# Fitting a helical minibinder to Ycf3

A tryptophan sits beside a phenylalanine on one helix of photosystem I assembly protein Ycf3 from Blepharisma stoltei. Its broad ring offers a binder both an oily face and a hydrogen-bond donor. Here a 70-residue minibinder is edited against the surrounding site, with each variant built on the best design so far. All structures and binding effects are computed, and none is measured.

Target sequence: MECYKEAIRIDPNNAKTYNDIGDIFLNEERLEEAINHYNDAIRINPNCAIYYSNKGNALDGLGRREEAMECYKEATRIDPNDADAYNDIGTISHNEERYEEAIKHYNDAIRINPNKALYYTNKGNALFWLGRREEATECYKEVIRIDPNAVGAYYSINYLL

Starting binder: MSKAEKKLLEYYAQYEQAPKWRKKRIIREVFRVLKGTTYDPDDPEDVAEFDRFKEEYSERVEELRRRRRR

Structure prediction before any mutation:
């Protein structure tokens, strides 16, 4: 933390420094403090998709889902190839039990980055809640292909059968 | 299967793949479902309880894998 205070003193207009401080607070689950620093980064550079995605993560952690959704949507507007932002939009719909809507967004993330096991895990979980067992199983098989040590996917496949 | 059991299955699937900050959130949600309490990482009893949860999960998965190999 002291290194970041010194970096701010040297260059108070470096947006990345504030974002990096926000990341430290996010990892410590000090979510309001994380948001404050992501806001500083956004104020200095309002066209960086990552700052909005990070702010959205902190807001979602606080249960401020509508605000998180707005942040993730802004991230996808700035960078339409930010697969994680689409996945994060999907998780908001998912947590509100809107599983078919969530799957649409997970599919957007998969289209952009088809090799991230998390997106297939999330899609499989949504399909599982909808009772679409065969489709869920195919998603969990894809998780295992990407990460052979994904024990959760093995459990999901065996329990669904 | 109950809604709680489905949520625990979902958390099992997510935990290993989640970034560090989300792993902490998952632990808290598991504790809310299993015990109805808030996880305290500085409480050695809570730490031991989560270690038991992970161990039980791993044993269950290995049992299921053994049944598939038969």
């Amino acid at each position: 933390m002291e290194c970041y205070k010194e970096a701010i003193r040297i260059d108070p207009n470096n947006a990345k420094t504030y974002n990096d401080i926000g990341d430290i607070f996010l990892n410590e689950e000090r979510l309001e403090e994380a948001i404050n620093h992501y806001n500083d980064a956004i104020r200095i550079n309002p066209n960086c998709a990552i700052y909005y995605s990070n702010k959205g993560n902190a807001l979602d952690g606080l249960g401020r889902r509508e605000e998180a959704m707005e942040c993730y949507k802004e991230a996808t507007r700035i960078d339409p190839n930010d697969a994680d932002a689409y996945n994060d939009i999907g998780t908001i719909s998912h947590n509100e039990e809107r599983y078919e809507e969530a799957i649409k967004h997970y599919n957007d993330a998969i289209r952009i980055n088809p090799n991230k096991a998390l997106y297939y895990t999330n899609k499989g979980n949504a399909l599982f809640w909808l009772g679409r067992r065969e489709e869920a199983t195919e998603c969990y098989k894809e998780v295992i292909r990407i990460d052979p040590n994904a024990v959760g996917a093995y459990y999901s496949i065996n329990y669904l059968l | 299967m109950s809604k709680a059991e489905k949520k625990l299955l979902e958390y099992y699937a997510q935990y290993e793949q989640a970034p560090k900050w989300r792993k902490k959130r998952i632990i808290r949600e598991v504790f809310r479902v299993l015990k109805g309490t808030t996880y305290d990482p500085d409480d050695p009893e809570d730490v031991a309880e989560f270690d038991r949860f992970k161990e039980e999960y791993s044993e269950r998965v290995e049992e299921l894998r053994r049944r598939r190999r038969r």

At the start, the binder's first helix lies across that tryptophan, target W129, and its neighbor F128. The second helix meets the target's acidic E29 and D60, and the third rests on target V151, Y155 and N158.

## The third helix and its neighbors

Q: What does V61S do in the binder's third helix?

A: It is predicted to improve binding, and it is kept. Valine rests against target V151 and Y155, while the smaller serine retains only V151. Elsewhere, binder L9 reaches target S156, and binder E16 gains contact with target A150 and a hydrogen bond to the V151 backbone. Less bulk here may let the first helix settle closer.

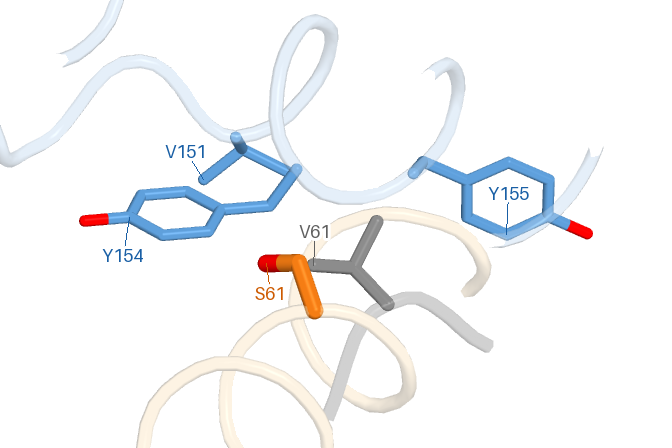
V61S beside target V151, Y154 and Y155, with the old side chain gray, the new one orange and target residues blue. Here and below, any dashes link polar atoms that lie close in one sampled model; a bond that most other predictions lack is treated as absent in the text.

Q: How does L64E, a turn farther along, fare?

A: The edit is computed to be unfavorable. Leucine leans on target N158, but glutamate finds no lasting partner, and binder Y12 and A13 lose contacts with target V151 and G152. A charged group seems a poor substitute for leucine's nonpolar surface.

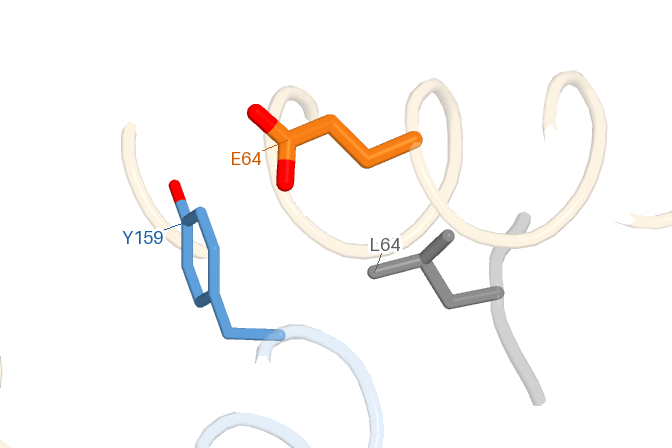
L64E with target Y159, the old binder overlaid on the new pose.

Q: What about L64K, together with E16D in the first helix?

A: The pair is predicted to impair binding. Lysine also loses target N158, and the binder shifts. Aspartate keeps the hydrogen bonds to the backbone of target V151 and G152 but stops packing against V151. Either edit could be responsible.

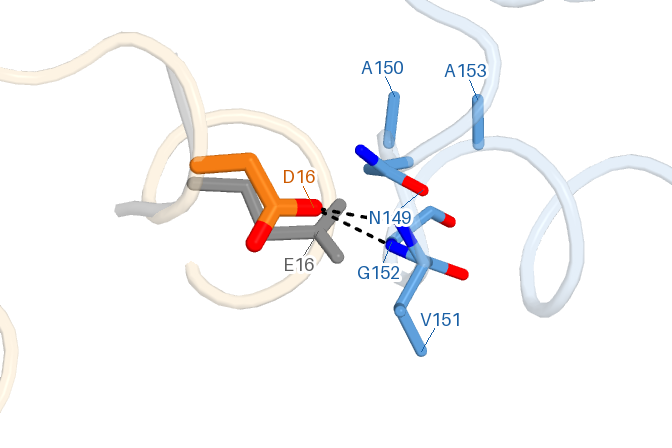
E16D beside target N149 through A153.

## The first and second helices

Q: What follows from R22Q in the second helix?

A: Predicted binding is essentially unchanged, so arginine stays. Its salt bridge to target D60 disappears, and glutamine only grazes target L118. That charge pair appears dispensable here, perhaps because water competes well for both partners.

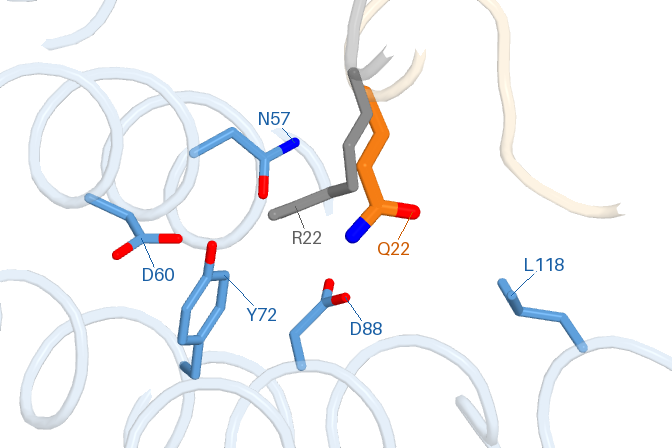
R22Q with target N57, D60, Y72, D88 and L118.

Q: How do L9T and E16R affect the first helix's fit?

A: Together they are computed to be unfavorable. Threonine keeps target Y155 but loses S156. Arginine gives up glutamate's hydrogen bonds to target V151 and G152, and the binder moves. Those residues begin a target helix, where exposed backbone NH groups generally suit a negative charge, so the reversal is a plausible cause, though it is not isolated.

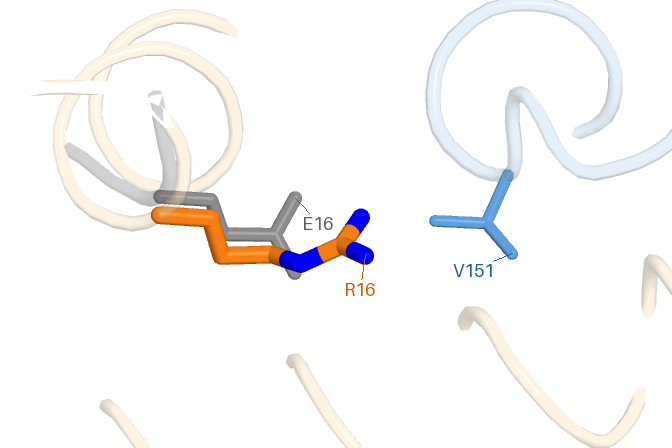
E16R near target V151, with the old binder superimposed on the new pose.

Q: And Q14L with E16V, on the same helix?

A: This variant is predicted to impair binding. Binder position 14 only skims target T121, N122 and N125 with either side chain. Valine at 16 has no polar tip, so the hydrogen bonds to target V151 and G152 vanish, along with close packing on A150 and V151. That loss looks the likelier explanation.

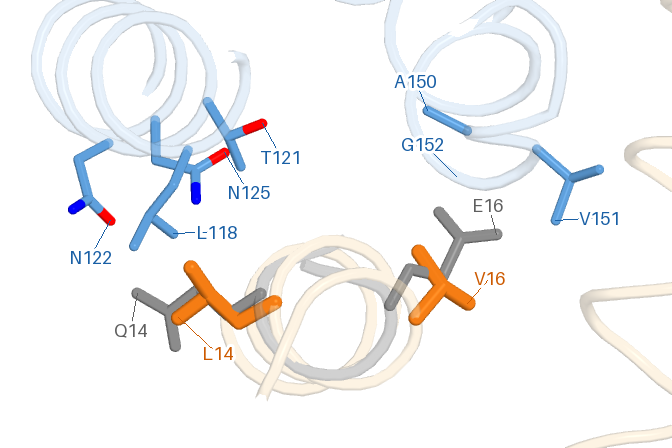
E16V and Q14L with target L118, T121, N122, N125 and A150 through G152.

## Around the target's aromatic rings

Q: What happens with E10V in the first helix and R68Y in the third?

A: The combination is computed to be favorable, and both edits carry forward. Valine trades glutamate's hydrogen bonds to target H94 and W129 for nonpolar contact with F128 and W129. Arginine at 68 lies against target Y154, whereas tyrosine also covers K141, I144 and I157. Both edits plausibly bury more oily surface, and neither can take sole credit.

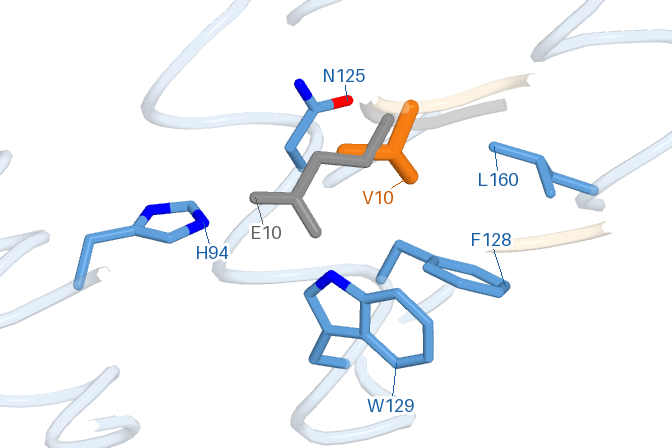
E10V among target H94, N125, F128, W129 and L160.

Q: What do L9F in the first helix and W21Y in the second do?

A: They are predicted to impair binding severely. Tyrosine keeps tryptophan's contacts with target L26 and N57. Phenylalanine leaves target Y155 and reaches F128, Y140, S156 and Y159, while binder Y12 loses target V151 and G152. The larger ring may lever its helix out of place, even as it touches more of the target.

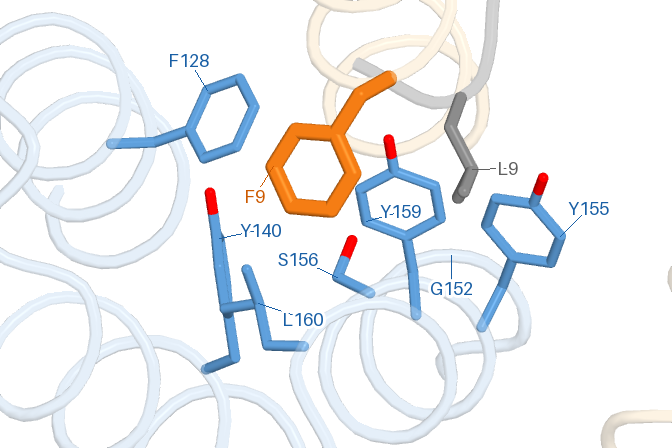
L9F with target F128, Y140, Y155, S156, Y159 and L160.

Q: How does the first-helix edit Q14L fare alone?

A: It is predicted to improve binding and joins the best design so far. Leucine, like glutamine, only brushes target T121, N122 and N125, exchanging a faint contact with H94 for one with L118. The contacts do not explain the gain. The result does point toward E16V as the liability in the earlier pairing.

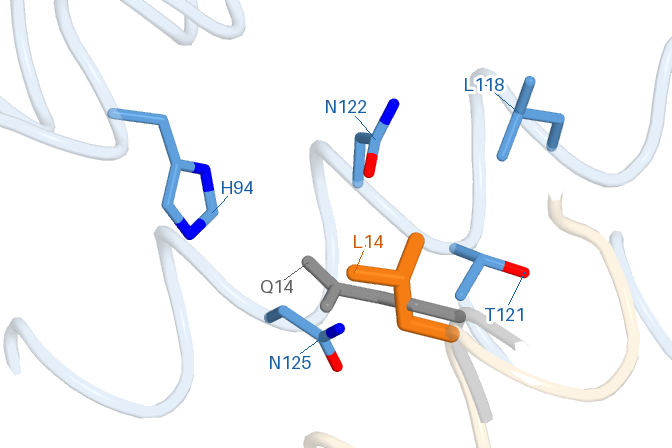
Q14L near target H94, L118, T121, N122 and N125.

Q: What if W21Y is paired with R65K in the third helix?

A: This pairing is computed to be favorable, and both edits are kept. Tyrosine preserves the packing against target L26 and N57 and adds a hydrogen bond to N57. Lysine stays against target Y154 and gains a hydrogen bond to N149. Binder R22 also bonds to target N57 and Y72. Better polar pairing may explain the gain, but the edits' shares cannot be separated.

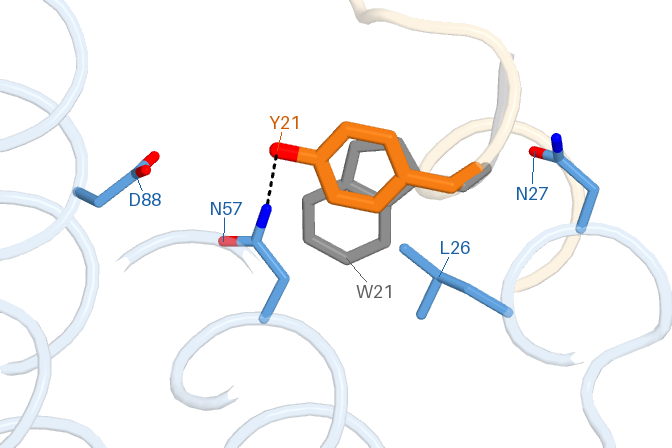
W21Y beside target L26, N27, N57 and D88.

## Along the target's C-terminal helix

Q: What comes of Y12W and E16D in the first helix?

A: The variant is computed to be unfavorable. Tyrosine lies against target V151 and G152, while the bulkier tryptophan makes no stable contact. Aspartate retains the backbone hydrogen bonds but loses glutamate's packing on target A150 and V151. Both edits thin the same patch, so either may contribute.

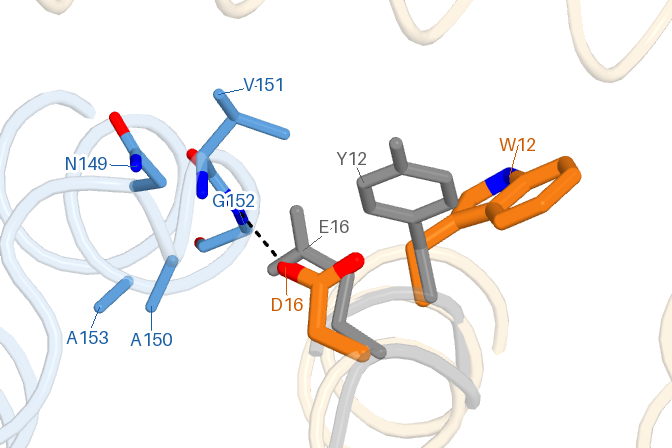
E16D and Y12W beside target N149 through A153.

Q: How does R60L in the third helix turn out?

A: It is predicted to impair binding sharply. Leucine gains contact with target V151 and Y154, but the hydrogen bond from this position's backbone to target Y155 is lost. Binder K6 also leaves target W129, and binder L9 leaves target F128 and S156. Since leucine has the same backbone atoms, the side chain probably matters through how the helices sit.

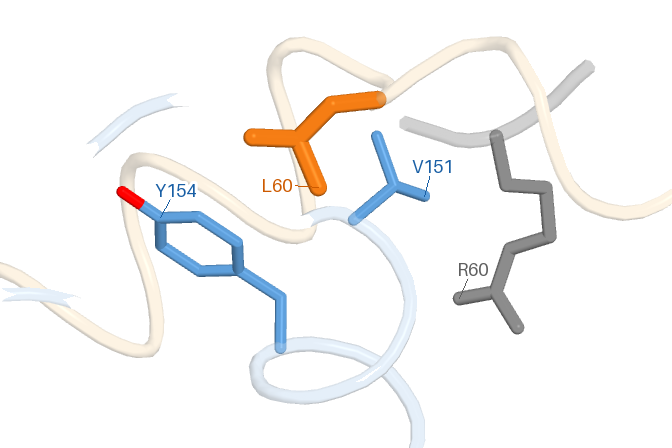
R60L with target V151 and Y154, the old binder overlaid on the new pose.

Q: What does K3R do at the start of the first helix?

A: It is computed to be neutral, and lysine stays. Both side chains merely graze target W129, and arginine's approach to target E97 is equally faint. One positive residue seems as good as the other at this edge.

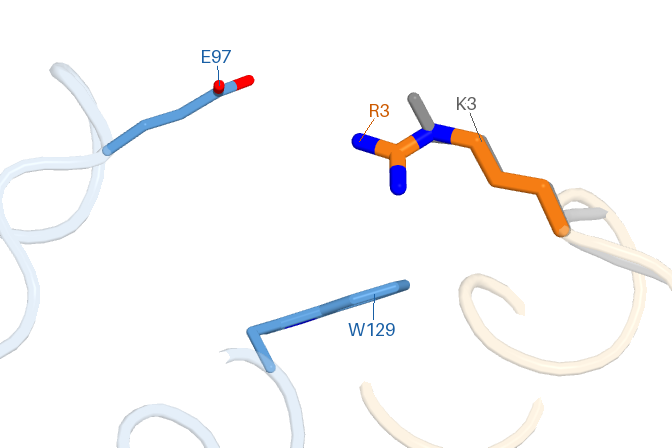
K3R near target E97 and W129.

Q: What about combining L9F and E16D in the first helix?

A: The result is computed to be strongly unfavorable. Phenylalanine again leaves target Y155, adding Y140 and L160, and aspartate loses the packing on target A150 and V151. Binder A13 also comes off target G152. Both variants containing L9F suffer large predicted losses, which suggests the ring is too bulky, although it is never tested alone.

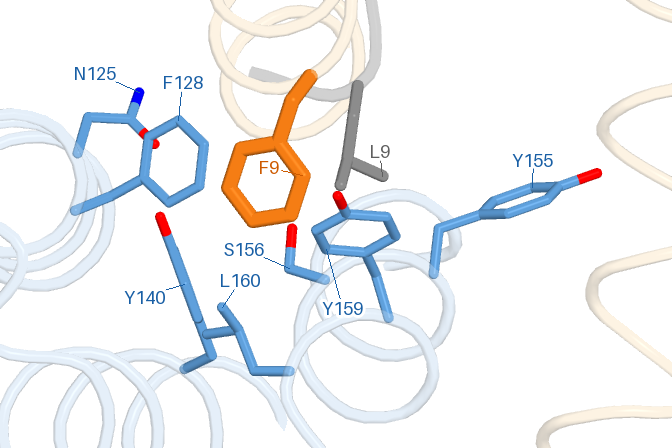
L9F among target N125, F128, Y140, Y155, S156, Y159 and L160.

Q: What is the effect of Y57M in the third helix?

A: Predicted binding holds about level, and tyrosine is retained. Methionine keeps both the packing and the backbone hydrogen bond with target Y155, and it also touches V151. A flexible nonpolar chain can apparently stand in for the ring.

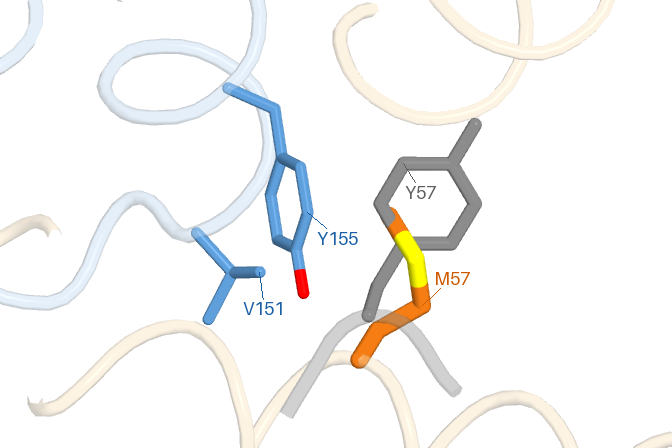
Y57M against target V151 and Y155.

## The rim and the first helix

Q: How do A18Q, in the loop after the first helix, and K24R, in the second helix, fare?

A: They are predicted to impair binding greatly. Binder position 18 hardly reaches target L118 either way. Arginine keeps lysine's hydrogen bond to the target N27 backbone and adds a salt bridge to E29. However, binder E16 loses its contact with target A150 and its hydrogen bond to V151. That indirect disturbance, from either edit, may outweigh the new charge pair.

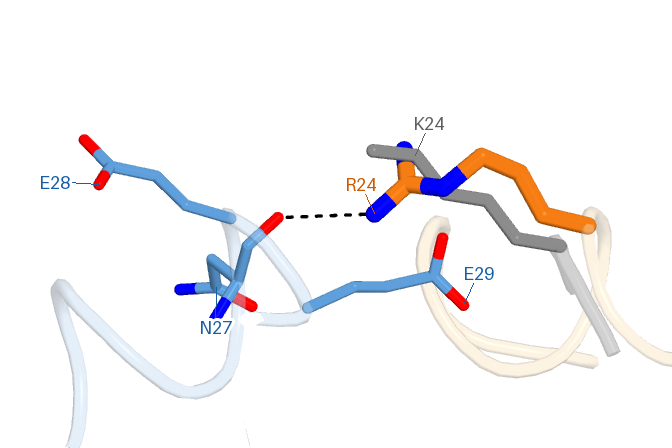
K24R beside target N27, E28 and E29.

Q: What happens when K3R accompanies E16D?

A: The pair is computed to be highly unfavorable. Arginine now forms a salt bridge with target E97 and rests on W129. Aspartate keeps the backbone hydrogen bonds but loses packing against target V151, and binder Y12 slips off target V151 and G152. Because K3R alone is neutral, the shorter acid is the likelier cause.

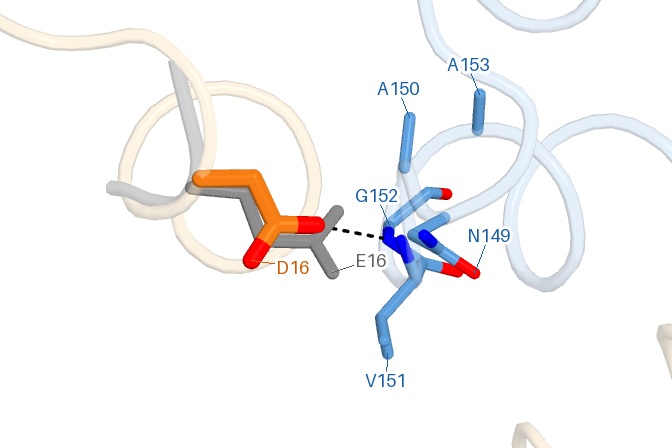
E16D with target N149, A150, V151, G152 and A153.

Q: And E16S with K24R?

A: This variant is predicted to impair binding markedly. Arginine again adds the salt bridge to target E29. Serine only skims target A150 and loses the hydrogen bonds to V151 and G152, presumably because it is too short. That fits the other edits at binder position 16, though K24R may share the blame.

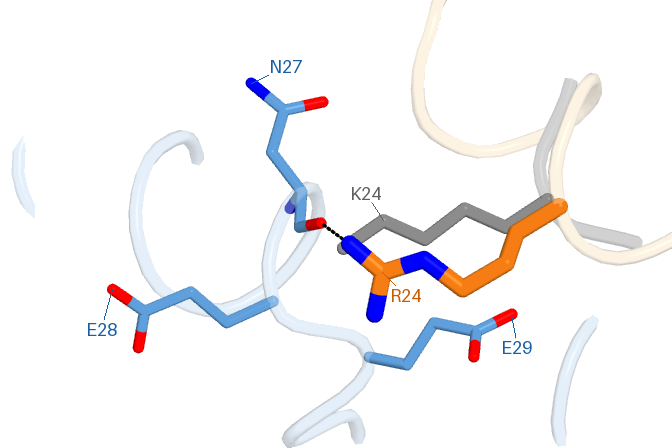
K24R with target N27 through E29.

Q: What does M1A do at the binder's N-terminal tip?

A: It is computed to be unfavorable. Methionine lies against target Y159, while alanine has no steady partner. Binder K6 and L9 also lose target W129 and F128, respectively. The long nonpolar chain may help seat this end of the first helix.

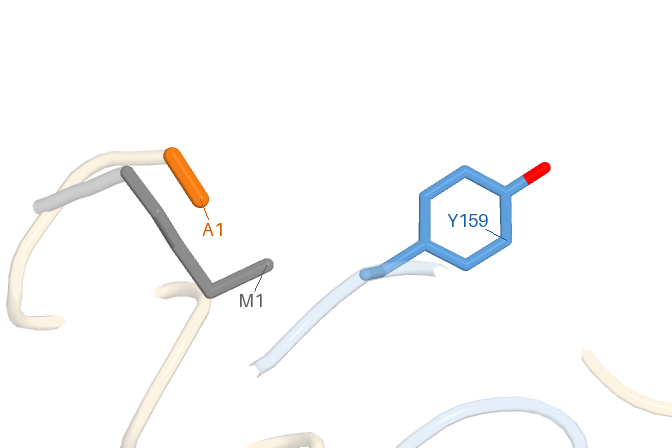
M1A near target Y159.

## What Ycf3 wants from a binder

The best design overall carries E10V, Q14L, W21Y, S61 from the V61S edit, R65K and R68Y, and it is predicted to bind far better than the start.

Final binder: MSKAEKKLLVYYALYEQAPKYRKKRIIREVFRVLKGTTYDPDDPEDVAEFDRFKEEYSERSEELKRRYRR

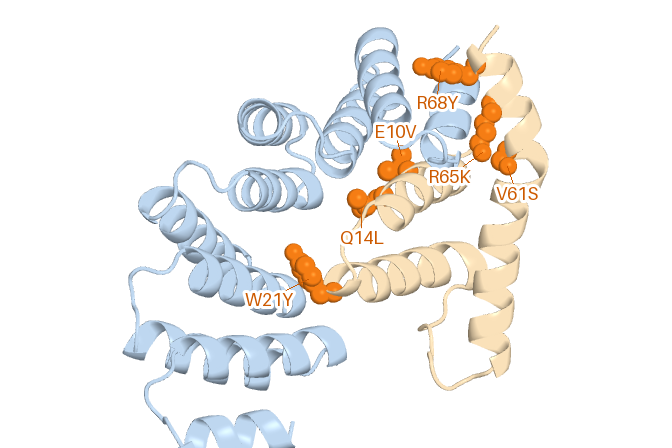
The final complex, with the target pale blue, the binder pale orange and side chains that differ from the start as orange spheres.

The predictions favor glutamate at binder position 16, long enough both to hydrogen-bond to the backbone of target V151 and G152 and to pack against A150 and V151. Every variant that replaces it fares worse, though each carries a second edit. Elsewhere along the first helix, they favor moderately sized nonpolar residues: binder L9 and V10 against the target's aromatic patch of F128, W129, Y155 and Y159, with binder M1 at the tip and L14 nearby. Binder Y12 remains over target V151 and G152.

On the third helix, the predictions favor arginine at 60, a small serine at 61 and leucine at 64, while 57 accepts tyrosine or methionine. Binder Y68 spreads over target I144, Y154 and I157, and binder K65 bonds to target N149. On the second helix, binder Y21 offers a ring and a hydrogen bond to target N57. Each of these last three arrives as half of a pair, so its individual value is less certain.

The changes to avoid, by these predictions, are shortening or removing the acid at binder position 16, charge at 64, leucine at 60, alanine at 1, and probably larger rings at 9 and 12. Salt bridges at the rim seem to offer little: losing the one from binder R22 leaves predicted binding level, and new ones to target E29 or E97 do not rescue variants that loosen their hold around target V151.